Biochemist: The target is a PqqD family protein from Marinomonas mediterranea: MNKVEKIDSSDRWIRCEGVLESELNDQLILMDIEKGFYFGLSGVSKVIWDCLESPSSIYDICSRMTTIYDVDHVKCENDVERFIKSLANRKLIREER

The starting binder is a nanobody, numbered sequentially along its chain: QVQLAETGGGLVQPGGARTLSCAASESISSISPLGWYRQAPGKPRELVAEIILEDFIGYGDSLKGRFTISRDNAANTVNLQMNNLAPEDTALYYCNARIWIRGSFKDYWGQGTQVTVSS

Structure prediction before any mutation:
């Protein structure tokens, strides 16, 4: 099925339920027991994941990212959008509207 | 378009170790997600490991922590270190790159390299 997805930078995203978290050293470990995957996050990825504890838009995430890192806002939005799509594809996050 | 070439497969004894390498025709520093999949005869292709974004790495949990994915920018390769190999790890291992183009990912695959663990 082809879908025309309209990505509004104000759409909000939040972590899915059922993802277990544990810290090990400087990494956050995410486990999806039902799908049989685990992921390690650190650095930039962990900052983005922390934002998603509460409903957050790409705009919200980039606003935080540009206060922490010296990064161009347009590039940040593109990179964060790509990251959000990857997380959603792995069903680690979902849209909340 | 990116071209991917896997190397490092072959026959290995149980308990052995092996490193697979995936060479890319473009700089891997600009490619993500980038990862390894495998397919055993009669089974669906499954994720082994992937680098989604610089510090976001996933693994299939059935691997019991025996496999490690890493990026070697100097060699322009993505590597899979496999330890304590067992017959169930016998499979054709594929390198995969997903390139973000105008709001969607396009998948690129290598031709695969066979790893066979003797039983």
């Amino acid at each position: 099925m082809n879908k025309v997805e309209k990505i509004d930078s104000s759409d909000r995203w939040i972590r899915c339920e059922g993802v277990l978290e544990s810290e090990l050293n400087d990494q956050l470990i995410l486990m999806d027991i039902e799908k049989g995957f685990y992921f390690g996050l650190s650095g930039v990825s962990k900052v983005i994941w922390d934002c998603l504890e509460s409903p957050s838009s790409i705009y919200d995430i980039c606003s935080r990212m540009t206060t922490i890192y010296d990064v161009d806002h347009v590039k940040c939005e593109n990179d964060v959008e790509r990251f959000i799509k990857s997380l959603a594809n792995r069903k680690l996050i979902r849209e909340e509207r | 378009q990116v071209q991917l070439a896997e190397t490092g497969g072959g026959l290995v004894q149980p308990g052995g170790a092996r490193t697979l390498s995936c060479a890319a025709s473009e700089s891997i520093s600009s490619i993500s997600p980038l990862g390894w999949y495998r397919q055993a005869p009669g089974k669906p292709r499954e994720l082994v490991a992937e680098i989604i974004l610089e510090d976001f790495i996933g693994y299939g949990d059935s691997l019991k922590g025996r496999f490690t994915i890493s990026r070697d920018n100097a060699a322009n390769t993505v590597n899979l270190q496999m330890n304590n190999l067992a017959p169930e790890d016998t499979a054709l291992y594929y390198c995969n790159a997903r390139i973000w183009i105008r709001g969607s990912f396009k998948d690129y695959w290598g031709q695969g390299t066979q790893v066979t663990v003797s039983s």

Structural biologist: The structures and binding outcomes here are all predictions, with no measurements behind them.

Biochemist: The first step is L53I in the binder's CDR2, where leucine rests against target F83. Does it do anything to binding at all?

Structural biologist: Yes, it weakens predicted binding, and no reliable pose emerges. Branching nearer the backbone may fit poorly here. The starting design remains our reference.

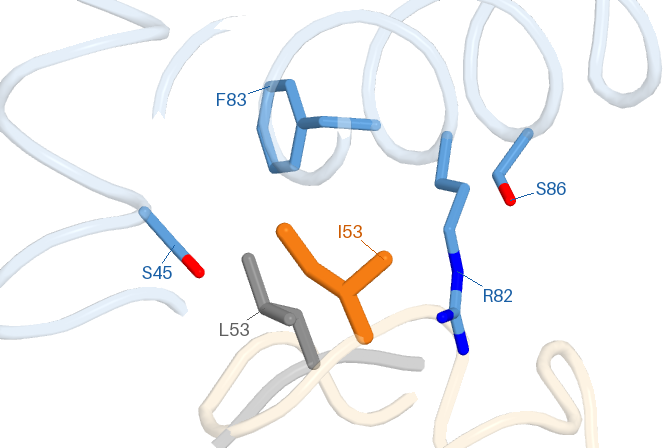
L53I near target S45, R82, F83 and S86, with the old side chain gray, the new one orange and target residues blue. Each close-up shows one of several predicted models, with close polar atoms joined by dashes; the discussion ignores those that don't recur across predictions.

Biochemist: Binder I57 in CDR2 makes a backbone hydrogen bond with target G40, and W100 in CDR3 lies against target R82 and K85. Should I57L+W100N be avoided?

Structural biologist: Yes, predicted binding drops sharply, leaving the pose uncertain. Asparagine probably covers less of those long side chains, but either mutation could be responsible.

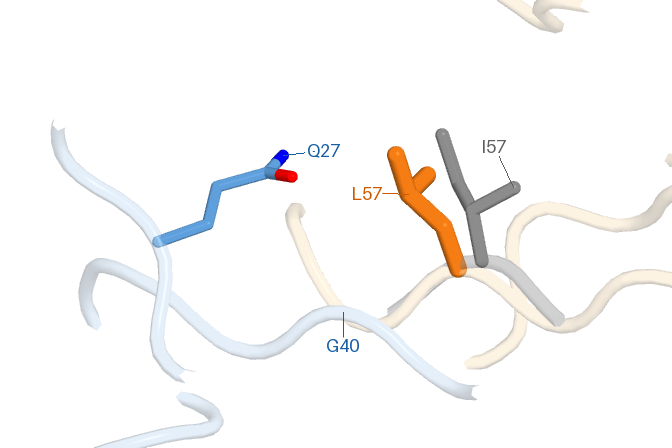
I57L with target Q27 and G40.

Biochemist: Binder I52 in CDR2 touches target F39 and F83, while R98 in CDR3 sits near target R90. Briefly: I52Y+R98S and binding?

Structural biologist: The pair badly impairs modelled binding, with no trustworthy pose. Serine should relieve charge repulsion, so I suspect tyrosine crowds the aromatic patch.

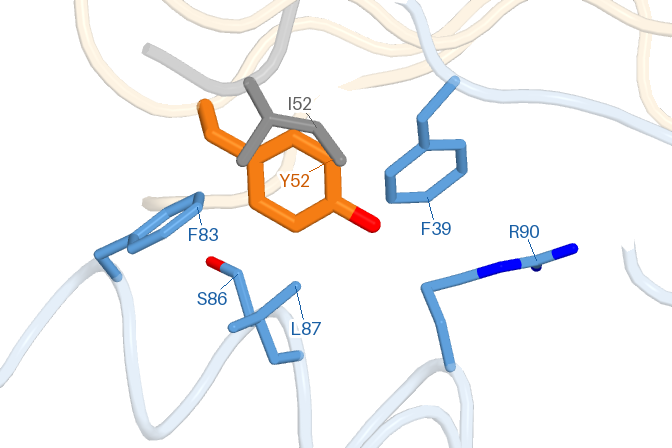
I52Y with target F39, F83, S86, L87 and R90.

Biochemist: In CDR2, F56 contacts target F39, L41, S45, F83 and L87, and G58 grazes target Y38 and F39. Which way does F56I+G58F shift affinity?

Structural biologist: Downward; predicted affinity falls steeply, and the binder has no clear placement. Isoleucine may fill that hydrophobic site poorly, or a ring may crowd glycine's spot.

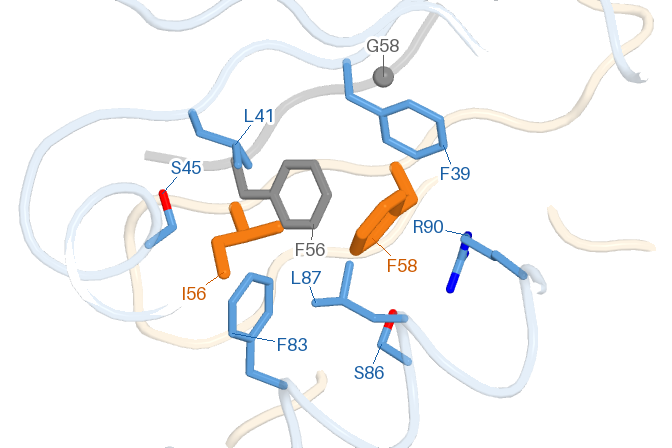
F56I+G58F with target F39, L41, F83 and L87.

Biochemist: Does F56A+G58Y, replacing that same buried ring and glycine, do anything to binding?

Structural biologist: Yes, it weakens computed binding. A56 keeps only target F83, Y58 meets target F39, and binder L53 reaches target D79. Backbone bonds from binder D55 and D61 to target S42 and G36 vanish, suggesting the strand sits less snugly.

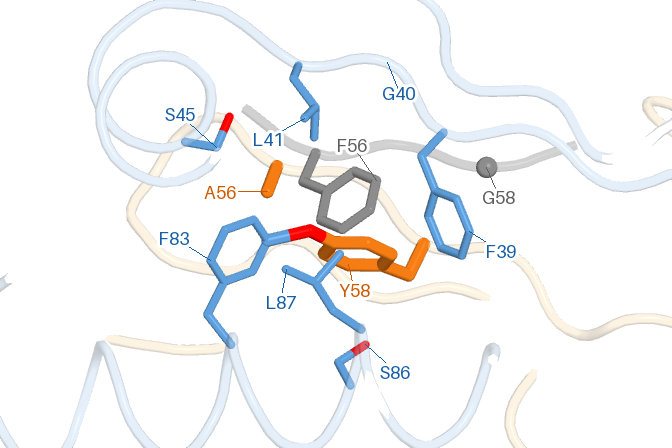
F56A+G58Y with target F39, G40, L41 and F83.

Biochemist: Should W100Y, replacing the tryptophan against target R82 and K85, be avoided?

Structural biologist: Not necessarily; it is predicted to be neutral. Tyrosine keeps that packing and hydrogen-bonds to target E81 and K85, perhaps offsetting its smaller ring. The reference is unchanged.

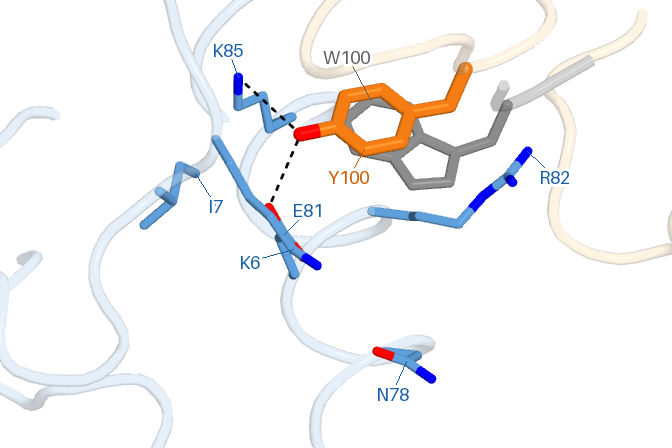
W100Y with target E81, R82 and K85.

Biochemist: I31 in CDR1 has no stable partner, and R98 faces the like charge of target R90. Briefly: I31K+R98E and binding?

Structural biologist: It greatly improves predicted binding and becomes the reference. K31 forms a salt bridge with target D79 and touches target R82, despite target K75 nearby. E98 bridges to target R90, against which binder E50 and I52 now pack. Matching charges probably explains the gain, though the mutations share the credit.

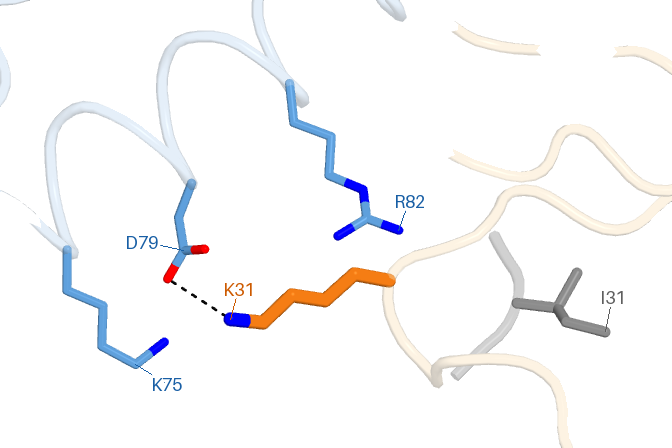
I31K with target K75, D79 and R82, the old binder laid onto the new pose.

Biochemist: L53 leans on target F83, and G58 skims target Y38 and F39. Predict the direction for L53G+G58A.

Structural biologist: Downward; expected affinity drops heavily, with no dependable pose. Glycine presumably gives up the F83 packing, and even a methyl at 58 may be awkward.

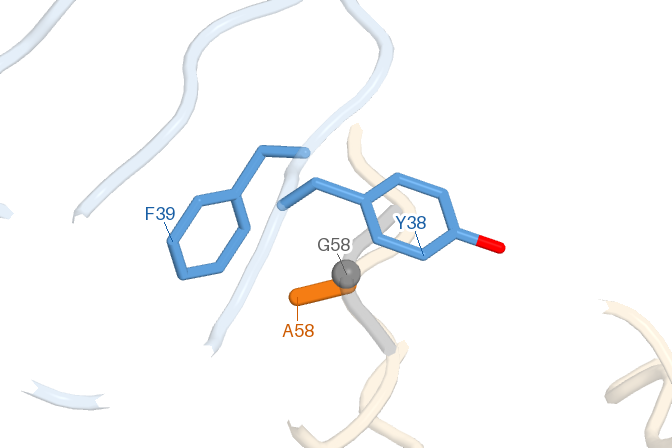
G58A with target Y38 and F39, the variant laid onto the earlier design's pose.

Biochemist: K31 pairs with target D79, and E50 in CDR2 with target R90. Does K31H+E50R affect binding?

Structural biologist: Yes, it severely weakens modelled binding, and the pose is unresolved. Both salt bridges are probably lost: histidine is mostly uncharged, and arginine would repel R90.

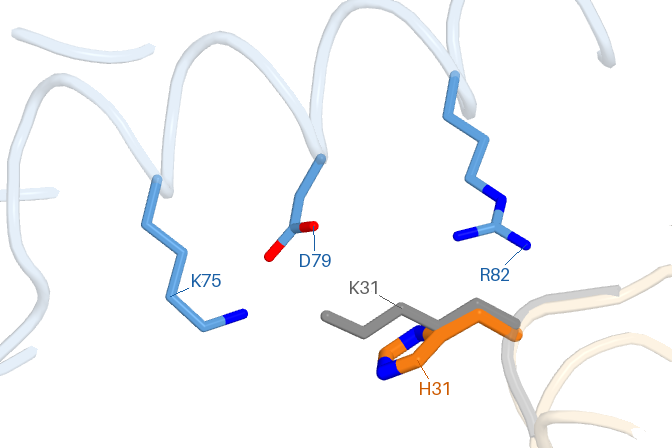
K31H with target K75, D79 and R82, the variant laid onto the earlier design's pose.

Biochemist: I57 bonds through its backbone to target G40, and E98 pairs with target R90. Should I57V+E98K be avoided?

Structural biologist: Yes, predicted binding plunges. V57 keeps the backbone bond, but K98 puts a positive charge beside R90, and binder E50 stops packing there. The charge reversal is the likelier cause.

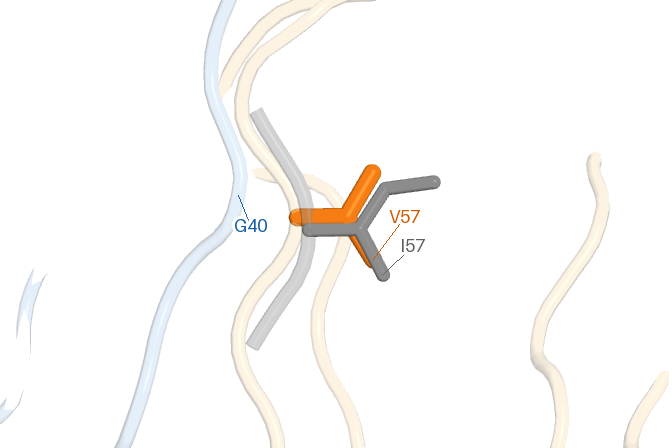
I57V with target G40.

Biochemist: K31 engages target D79 and R82, and W100 covers target R82 and K85. Briefly: K31I+W100L and binding?

Structural biologist: It impairs computed binding. I31 finds no lasting partner, and L100 touches only R82. Binder F56 picks up target L30, apparently too little to replace the salt bridge and the K85 contact.

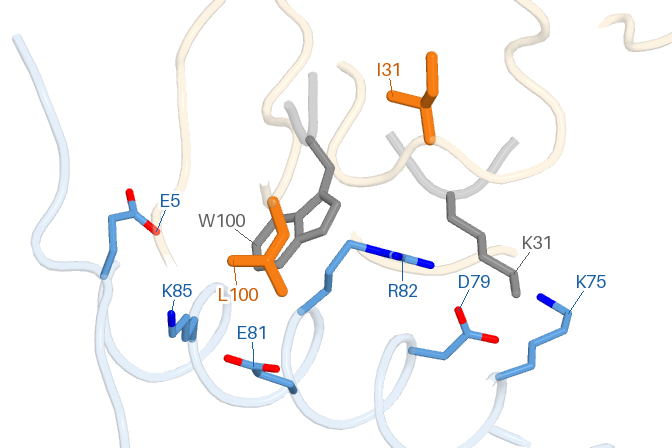
K31I+W100L with target D79, R82 and K85.

Biochemist: D55 in CDR2 hydrogen-bonds to target S42, V44 and S45, and I57 to target G40. Which way does D55F+I57V move affinity?

Structural biologist: Downward; predicted affinity falls a long way, without a credible pose. Aspartate seems suited to capping the start of that target helix, which phenylalanine cannot do, though valine may contribute.

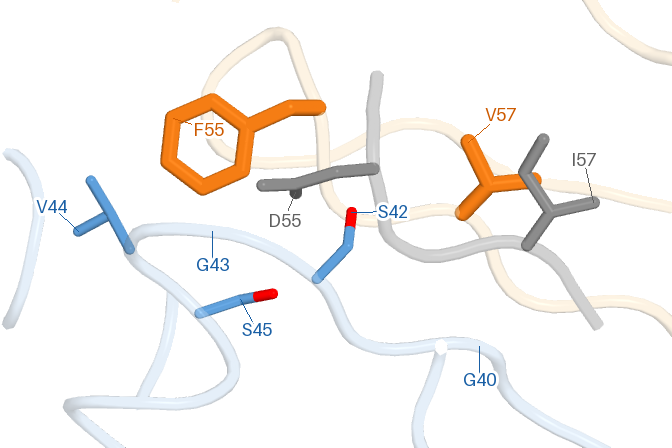
D55F+I57V with target G40, S42, V44 and S45.

Biochemist: S32 in CDR1 has no consistent target contact. Does S32D do anything to binding?

Structural biologist: Not really, it is neutral in the prediction. D32 forms a salt bridge with target R82, and binder S29 hydrogen-bonds to the same arginine. Those contacts don't explain the flat result, and the reference stands.

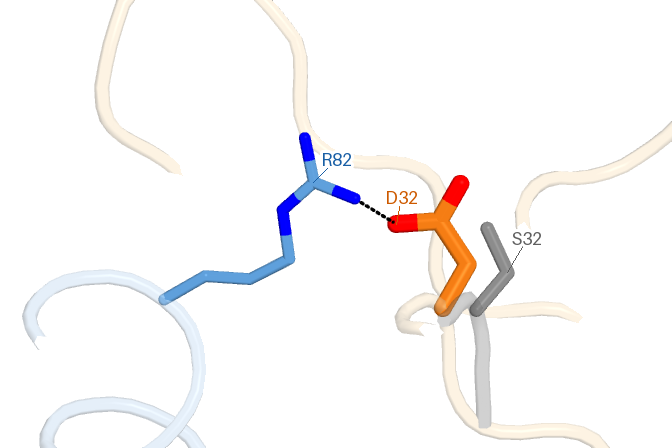
S32D with target R82.

Biochemist: I57 has its backbone bond to target G40, and F105 in CDR3 spans target R82, K85 and S86. Should I57T+F105V be avoided?

Structural biologist: Yes, expected binding drops. T57 keeps the bond, but V105 only brushes target K3, and binder K31 stops packing against R82. Losing the ring's coverage of the helix probably matters most.

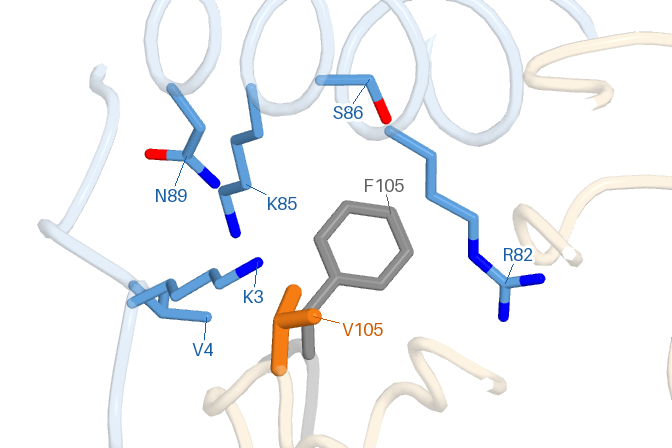
F105V with target K3, R82, K85 and S86.

Biochemist: In the reference carrying K31 and E98, W100 still lies on target R82 and K85. Briefly: W100Y and binding here?

Structural biologist: It improves predicted binding and joins the reference. Y100 retains the packing and hydrogen-bonds to target E81 and K85, while binder S104 gains target E5. Those hydrogen bonds also appeared when this mutation was neutral, so the benefit seems to depend on its surroundings.

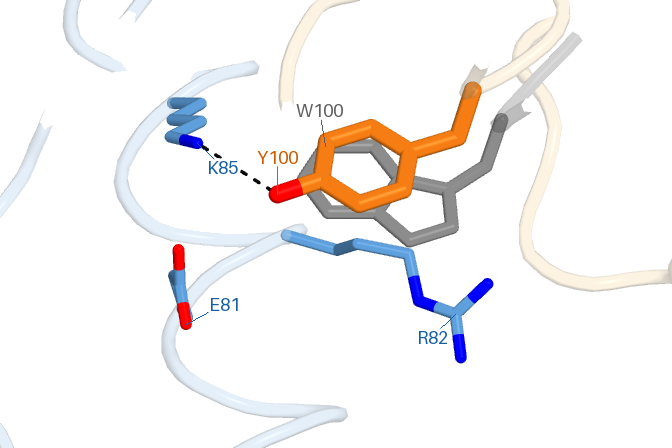
W100Y with target E81, R82 and K85.

Biochemist: L53 touches target F83, and F56 sits among target F39, L41, S45, F83 and L87. Predict the direction for L53T+F56M.

Structural biologist: Upward; predicted affinity rises, making this the reference. T53 keeps F83 and hydrogen-bonds to S45, which binder D55 releases. M56 retains the hydrophobic partners, and binder E50 gains F39. Threonine offers a hydroxyl that isoleucine lacked, and flexible methionine may fit where isoleucine and alanine did not, but neither mutation is isolated.

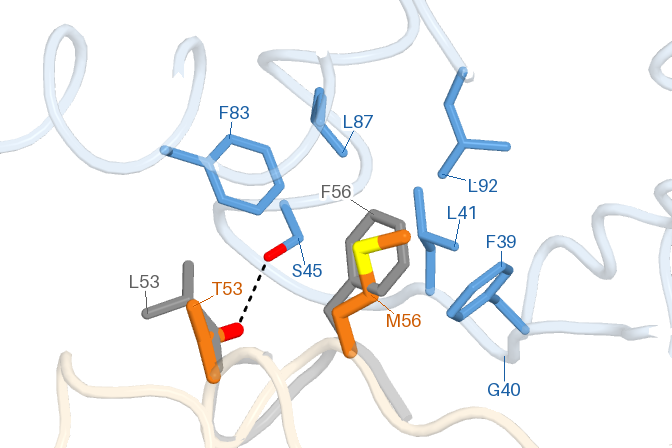
L53T+F56M with target F39, L41, S45, F83 and L87.

Biochemist: P33 in CDR1 rests against target R90. Does P33Y change binding?

Structural biologist: Yes, it greatly weakens modelled binding. Y33 lies on target S86 instead, and binder K31 shifts its packing from target D79 to R82. Binder Y100 and S104 lose hydrogen bonds to target E81 and V4. The bulky ring probably displaces both loops.

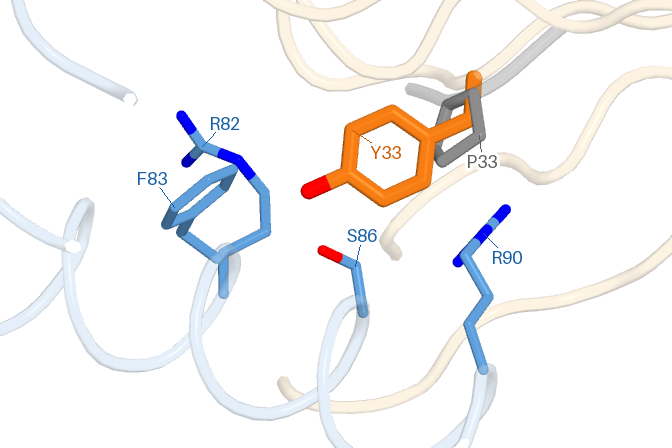
P33Y with target R82, F83, S86 and R90.

Biochemist: Which design comes out best overall?

Structural biologist: The one carrying I31K+L53T+F56M+R98E+W100Y, with a confidently modelled interface and far stronger predicted binding than the start: QVQLAETGGGLVQPGGARTLSCAASESISSKSPLGWYRQAPGKPRELVAEIITEDMIGYGDSLKGRFTISRDNAANTVNLQMNNLAPEDTALYYCNAEIYIRGSFKDYWGQGTQVTVSS

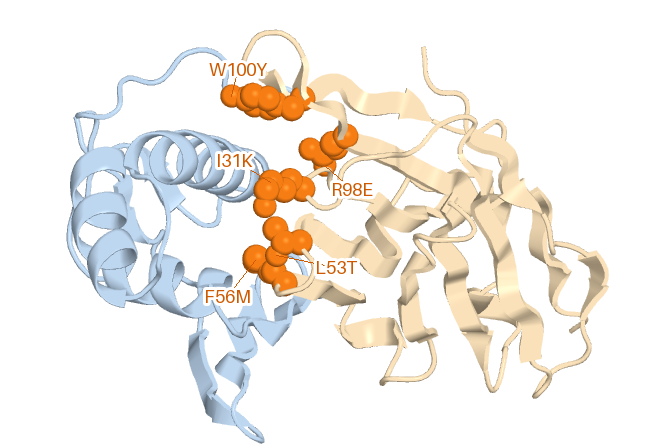
The whole final complex, with the target pale blue, the binder pale orange and side chains that differ from the start as orange spheres.

Biochemist: What does this target want from a binder?

Structural biologist: The predictions favor backbone pairing of binder D55, I57, Y59 and D61 with target S42, G40, Y38 and G36, retaining aspartate at 55 and glycine at 58. Beside that strand, they favor binder I52 and a long hydrophobic residue such as M56 on the patch of target F39, L41, F83 and L87. A small hydroxyl-bearing side chain at binder 53 can reach target S45.

Target R90 is best met by acids at binder 50 and 98, with compact P33 alongside. Lysine at binder 31 suits the area around target D79, although the final model shows packing there rather than a salt bridge. Aromatics at binder 100 and 105 cover target R82 and K85, with tyrosine adding hydrogen bonds from 100.

The predictions disfavor positive charges facing target R90, bulky rings at binder 33, 52, 55 or 58, and small replacements at 56, 100 or 105. Most of those warnings come from paired mutations, so they are less certain for any single position.